# An antibody Fv against the DRBM domain of ribonuclease 3

The starting design was an antibody Fv that sat with its heavy-chain loops across two helices and the neighbouring strands and loops of its target, the double-stranded RNA-binding (DRBM) domain of Streptococcus pneumoniae ribonuclease 3. All structures, and every gain, loss or tie in binding, were computed rather than measured.

Target: DYKTHLQELLQVNGDVAIRYQVISETGPAHDKVFDVEVLVEGKSIGQGQGRSKKLAEQEAAKNAVEKGLD

Starting design: VH: QVQLQESGPGLVKPSETLSLTCTVSGGLGHLKIYSWIRQPPGKGLEWIGYIDAFGRTAYNPSLKSRVTISVDTAKNQFSLNLNSVTAADTAVYYCARGAIELDSSGGPFDYITVWGQGTPVTVSS VL: DIVMTQSPLSLPVTPGEPASMSCRSSQSVLNSNGQNRLDWYLQKPGQSPQLLIYLASNRASGVSDRFSGSGSGTNFTLKISRVEAEDVGVYYCMQHLQGLRTFGPGTKVDIK

Numbering runs sequentially along each chain, not by an antibody scheme. In CDR-H1, heavy H30 and L31 lay around target G68, and heavy K32 hydrogen-bonded to the backbone of target D70. In CDR-H2, heavy F54 covered a patch around target V40 and I45, while heavy Y50 and R56 met the loop around target N13. In CDR-H3, heavy I100, L102 and P108 lined the stretch from target H5 to V12. Each round tested one swap against the baseline, the best design up to that point.

## CDR-H1 and the helices

Round 1 tried heavy H30→F. The histidine had rested against target I45, A64, K67 and G68 and hydrogen-bonded to the A64 backbone. According to the structural model, the swap decreased binding, and it was dropped. Phenylalanine still reached I45, A64 and G68 but lost K67 and the hydrogen bond, suggesting that an aromatic ring alone could not reproduce the histidine's fit.

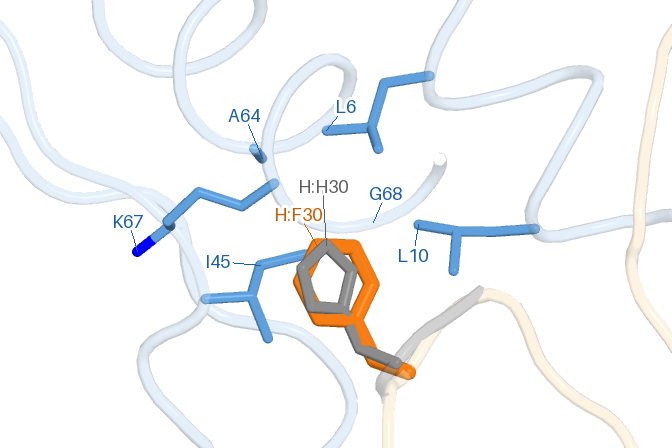
Heavy H30→F near target I45, A64, K67 and G68, with the old side chain gray, the new one orange and target residues blue. Throughout, dashed lines are the polar contacts of just the one model drawn; a bond that most other predictions lack is treated as absent in the text.

Round 2 replaced the same histidine with an acid, heavy H30→D. Modelled with the target, this variant seemed a weaker binder and was set aside. Aspartate formed a salt bridge with target K43 and kept I45, but left A64, K67 and G68. The charge pair apparently could not repay the lost hold on the helix.

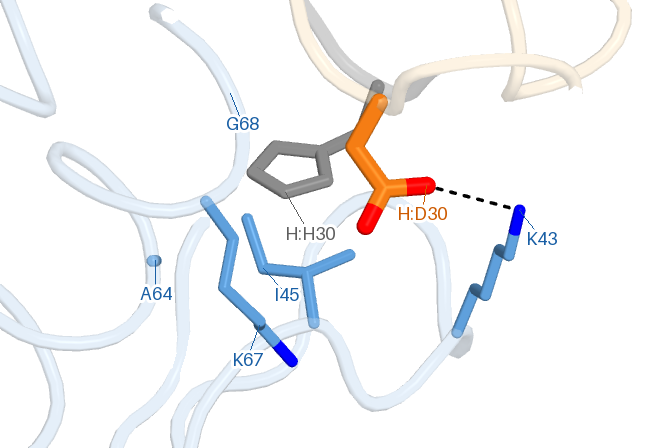
Heavy H30→D with target K43, I45, A64, K67 and G68.

Round 3 made heavy L31→N, changing a leucine that lay against target L9, L10 and G68. The variant fell far short of the baseline in predicted binding. Asparagine only grazed target L9, and the pose shifted: heavy L28 and Y34 met target L69, while heavy H30 traded target I45, K67 and its A64 hydrogen bond for V65. A polar amide probably could not anchor the loop on this hydrophobic patch.

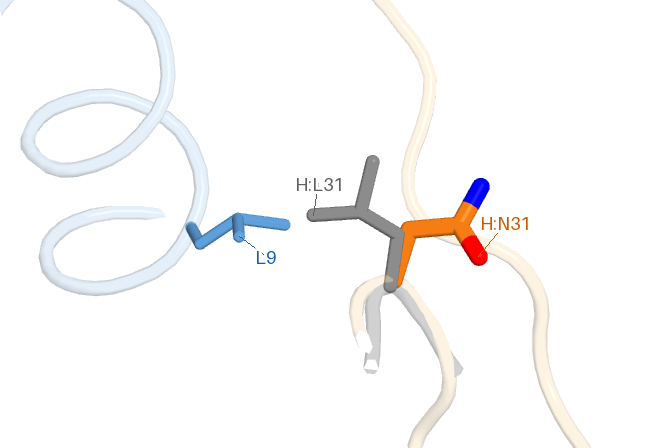
Heavy L31→N beside target L9, with the old binder laid onto the new pose.

## CDR-H3 beside target E8

Round 4 tested heavy P108→A, where the proline touched target E8 and V12. The variant was expected to bind more avidly and became the baseline. Alanine kept both contacts and added a backbone hydrogen bond to E8. Proline has no amide hydrogen to donate, so the likely gain came from giving the glutamate a backbone NH as a partner.

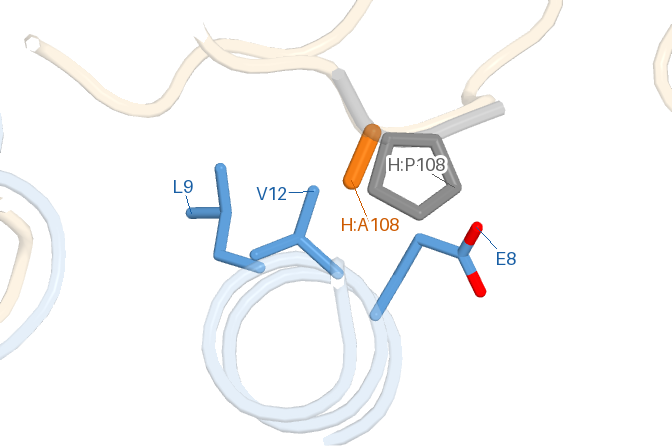
Heavy P108→A with target E8, L9 and V12.

Round 5 tried heavy G107→Y at the adjacent glycine, which only brushed target E8. In the model, binding was essentially unaffected, and glycine stayed. Tyrosine made no more of E8 than glycine had, so its ring probably found little target surface to cover.

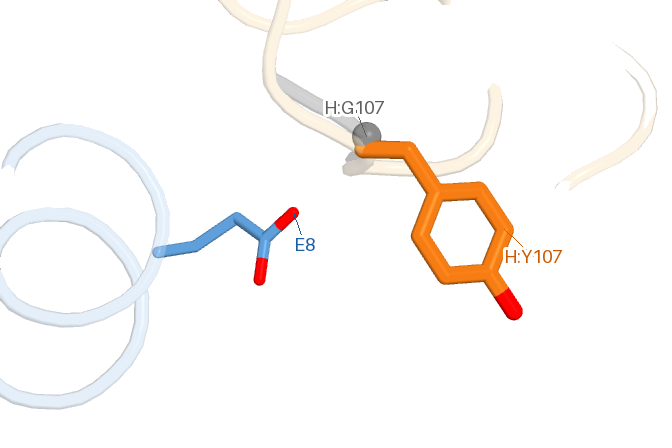
Heavy G107→Y beside target E8.

## CDR-H1 and CDR-H2 across the helices and strands

Round 6 made heavy L31→R, again replacing the leucine on target L9, L10 and G68. The modelled variant appeared to be a far weaker binder. Arginine lay against target L69 instead, and heavy K32 lost its bond to target D70, although light R101 gained one to target N13. As with asparagine, a polar group seemed a poor substitute beside the target's leucines.

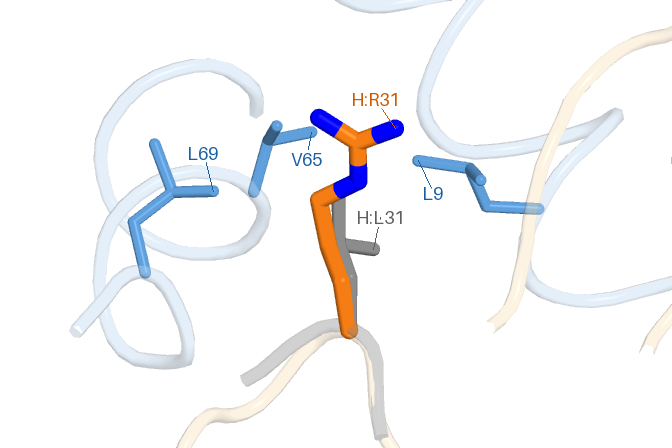
Heavy L31→R with target L9, V65 and L69, the old binder laid onto the new pose.

Round 7 tested heavy A53→T, at an alanine in glancing contact with target K43. The variant underperformed the baseline by a wide margin in predicted binding. Threonine touched K43 just as lightly, and light R101 gained a hydrogen bond to target N13. These contacts did not explain the loss, though a hydroxyl left without a partner was one possibility.

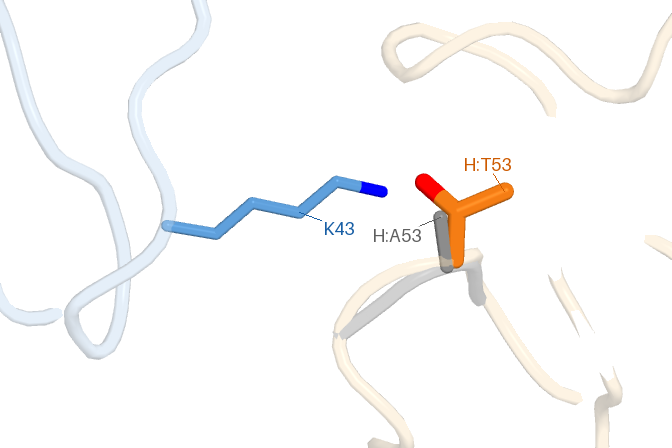
Heavy A53→T beside target K43.

Round 8 tried heavy H30→R. In this baseline, the histidine touched target I45, K67 and G68 and bonded to the A64 backbone. The variant was expected to bind far less avidly. Arginine held only I45 and brought its positive charge near K67. Heavy K32 lost its bond to target D70, and heavy F54 lost target E41 and K43. Repulsion and disturbed packing probably outweighed new hydrogen bonds from light N33 to target E8 and light R101 to target N13.

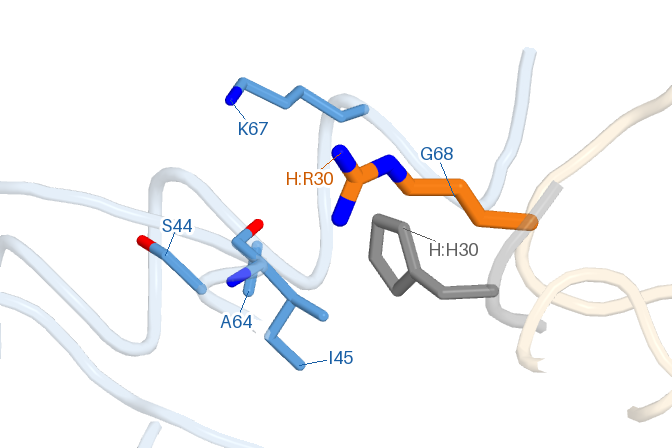
Heavy H30→R with target S44, I45, A64, K67 and G68.

Round 9 made heavy R56→T. The arginine had hydrogen-bonded to the backbone of target L10 and leaned on V16. According to the model, the swap reduced binding. Threonine made no lasting contact, presumably being too short to reach, and a bond from light R101 to target N13 did not make up the difference.

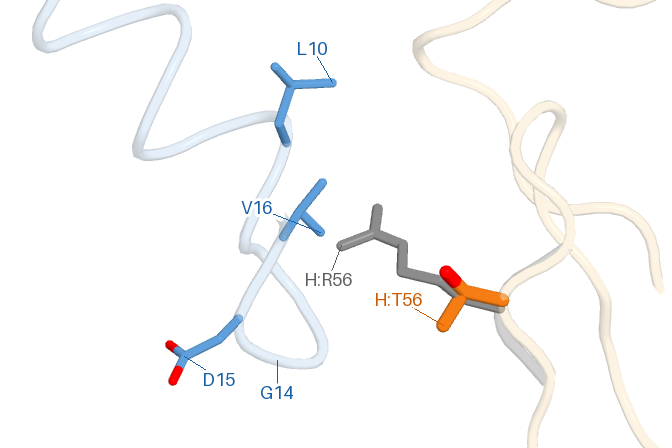
Heavy R56→T with target L10, G14, D15 and V16.

Round 10 tested heavy I33→G, at an isoleucine that only skimmed target V12 and N13. In the computed complex, this looked a much weaker binder. Glycine had no stable contact, while heavy K32 gained a bond to the backbone of target L69. So little lost contact hardly explained the drop; the isoleucine may have braced the binder's own loops.

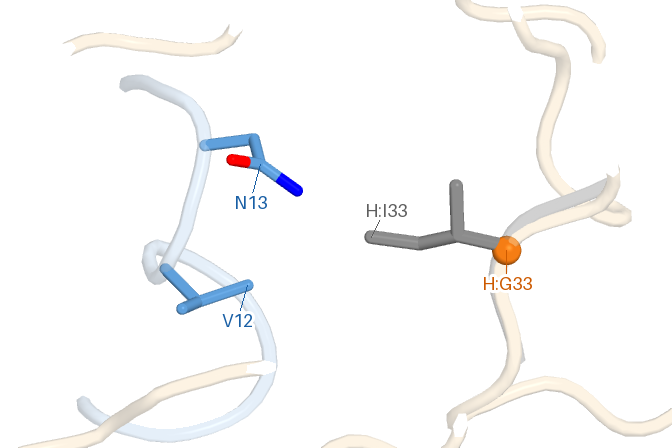
Heavy I33→G with target V12 and N13.

## Around target E8 and N13

Round 11 tried heavy G107→N, returning to the glycine at the fringe of target E8. The variant roughly matched the baseline in predicted binding and was not kept. Asparagine also made only slight contact with E8. Two such different replacements being tolerated suggested a position at the rim of the interface.

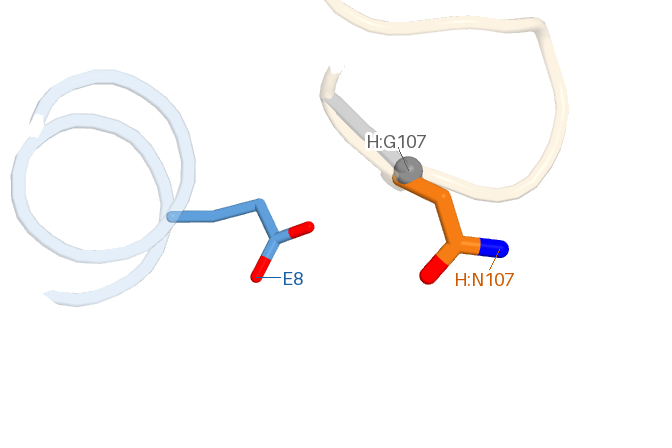
Heavy G107→N beside target E8.

Round 12 made heavy Y50→E, where the tyrosine rested on target N13. The variant was expected to bind less avidly than the baseline. Glutamate scarcely reached N13, although heavy H30 gained contact with target A64 and heavy K32 bonded to the backbone of target L69. The broad ring probably offered the asparagine a surface that a flexible carboxylate could not.

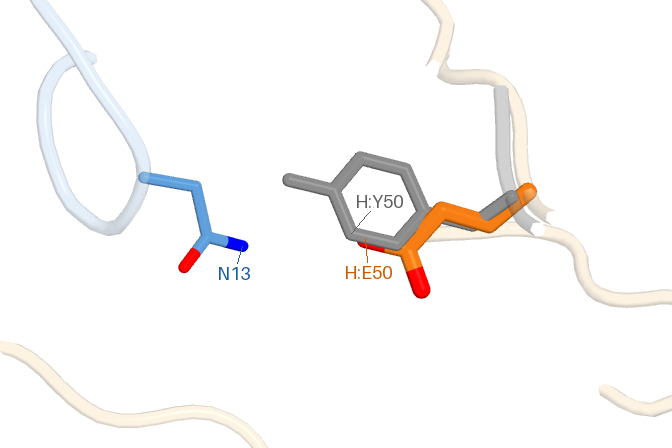
Heavy Y50→E beside target N13.

## CDR-H2 near target K43 and V16

Round 13 tested heavy A53→V, at the alanine that grazed target K43. The structural model indicated increased binding, and valine joined heavy A108 in the baseline. Its own contact with K43 remained slight, but heavy L31 now also reached target L69. Valine resembles threonine in shape, with a methyl in place of the hydroxyl, so the contrast with round 7 suggested that nonpolar bulk helped, perhaps by settling the neighbouring loop.

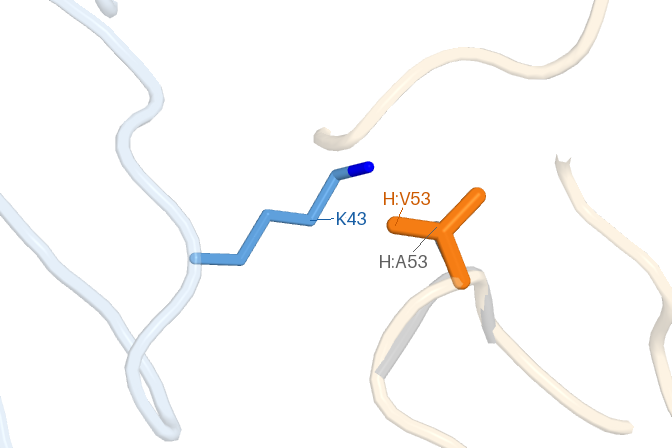
Heavy A53→V beside target K43.

Round 14 tried heavy R56→W, replacing the arginine that bonded to the target L10 backbone and touched V16. Modelled in the complex, the variant seemed a weaker binder. Tryptophan lay against target D15 and V16, and heavy V53 closed on target K43, but the L10 bond disappeared, as did one that the baseline made from heavy D110 to target N13. Together with round 9, this pointed to a need for arginine's long reach to the backbone.

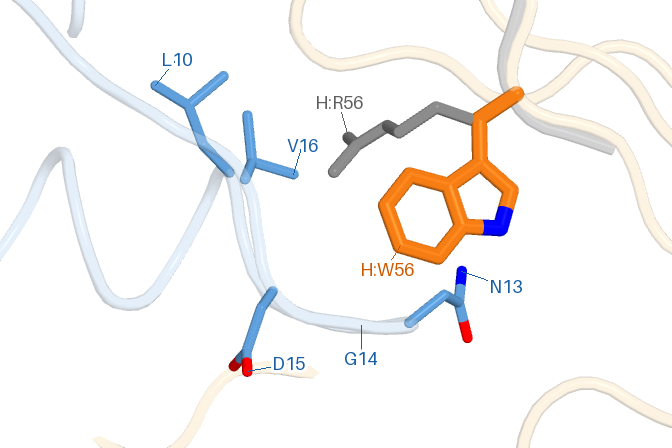
Heavy R56→W with target L10, N13, G14, D15 and V16.

## CDR-H1 and CDR-H3 on the helical face

Round 15 made heavy L31→M, at a leucine now touching target L9, L10, G68 and L69. The variant trailed the baseline in predicted binding. Methionine exchanged L10 for V65 and kept the rest, while heavy R56 lost target V16. Staying hydrophobic seemed to limit the damage relative to asparagine or arginine, but leucine's branched shape probably fitted best. None of these replacements retained target L10.

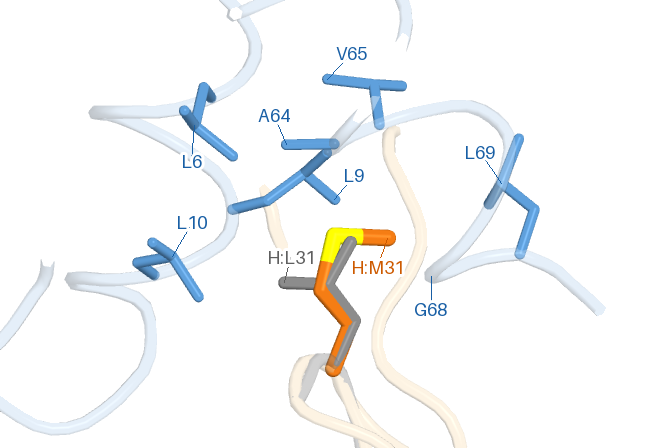
Heavy L31→M with target L9, L10, V65, G68 and L69.

Round 16 tested heavy H30→Y, with the histidine still against target I45, K67 and G68 and bonded to A64. The variant was expected to bind far less avidly. Yet tyrosine touched target I45, A64 and G68 and hydrogen-bonded to their backbones, and the backbone of heavy V53 bonded to target K43. The contacts did not account for so large a loss. Packing against K67 was again missing, and the larger ring may have strained the fit.

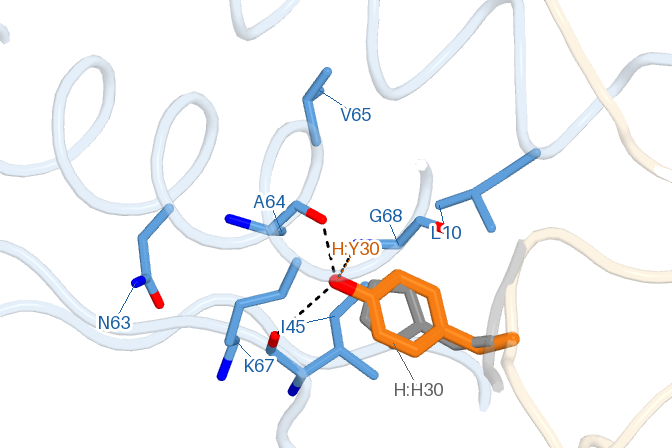
Heavy H30→Y with target I45, A64, K67, G68 and nearby residues.

Round 17 tried heavy L102→M, where the leucine lay along target H5, E8 and L9. By the model's account, binding was about unchanged, and leucine stayed. Methionine covered the same residues, suggesting that this site was less particular about hydrophobic shape than the one holding heavy L31.

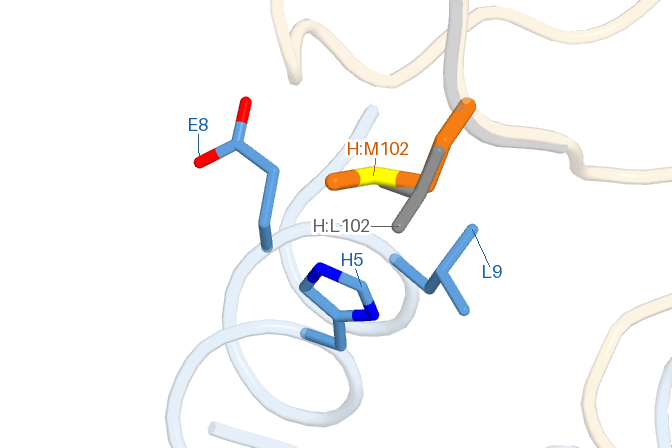
Heavy L102→M with target H5, E8 and L9.

Round 18 repeated heavy H30→F on the current baseline, whose histidine touched target I45, K67 and G68 and bonded to A64. The modelled variant again appeared a weaker binder. As in round 1, phenylalanine met I45, A64 and G68 without K67 or the hydrogen bond, so the swaps kept since then had apparently not altered this site's preference.

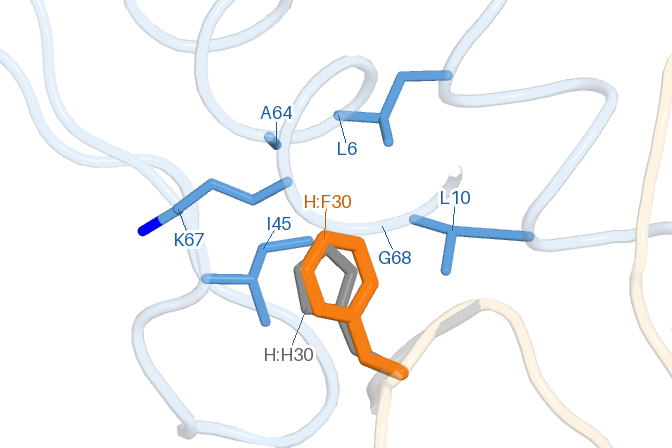
Heavy H30→F with target L6, L10, I45, A64, K67 and G68.

## The whole interface

The best design was the one from round 13, carrying heavy A53→V/P108→A. It was predicted to bind far better than the start, and its interface was modelled with confidence.

Final design: VH: QVQLQESGPGLVKPSETLSLTCTVSGGLGHLKIYSWIRQPPGKGLEWIGYIDVFGRTAYNPSLKSRVTISVDTAKNQFSLNLNSVTAADTAVYYCARGAIELDSSGGAFDYITVWGQGTPVTVSS VL: DIVMTQSPLSLPVTPGEPASMSCRSSQSVLNSNGQNRLDWYLQKPGQSPQLLIYLASNRASGVSDRFSGSGSGTNFTLKISRVEAEDVGVYYCMQHLQGLRTFGPGTKVDIK

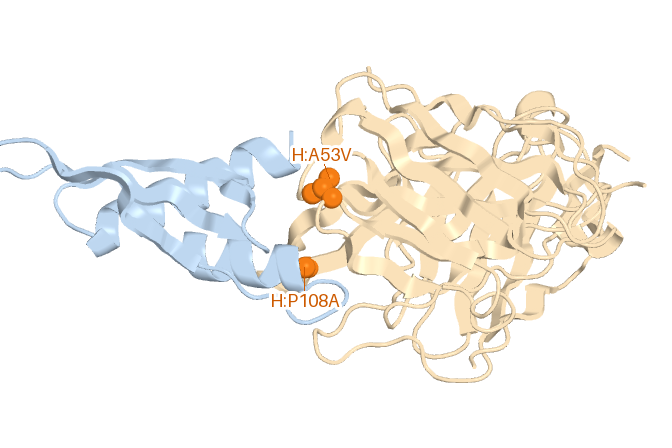
The final complex, with the target pale blue, the binder pale orange and the side chains from heavy A53→V/P108→A as orange spheres.

The predictions favored a heavy-chain interface built on close hydrophobic fit. They preferred leucine at heavy 31, against target L9, L10, G68 and L69, and histidine at heavy 30, the only residue tried there that both bonded to target A64 and lay against K67. Heavy F54, over target L10, V40, E41, K43 and I45, and heavy I100, over target L9 and V12, also carried the interface, though neither was varied.

Around that core, the models favored arginine at heavy 56 to reach the target L10 backbone, tyrosine at heavy 50 against target N13, and alanine at heavy 108 to offer target E8 a backbone NH. Heavy D110 added a hydrogen bond to target N13. Nonpolar, branched side chains were preferred at heavy 33 and 53 despite little direct contact. Heavy 102 accepted leucine or methionine, and heavy 107 tolerated both replacements without benefit.

The predictions argued against polar or charged residues at heavy 31, charges or larger rings at heavy 30, threonine at heavy 53, glycine at heavy 33, glutamate at heavy 50 and giving up heavy R56. Extra hydrogen bonds or a salt bridge did not bring better predicted binding when they came at the cost of a side chain that already fitted.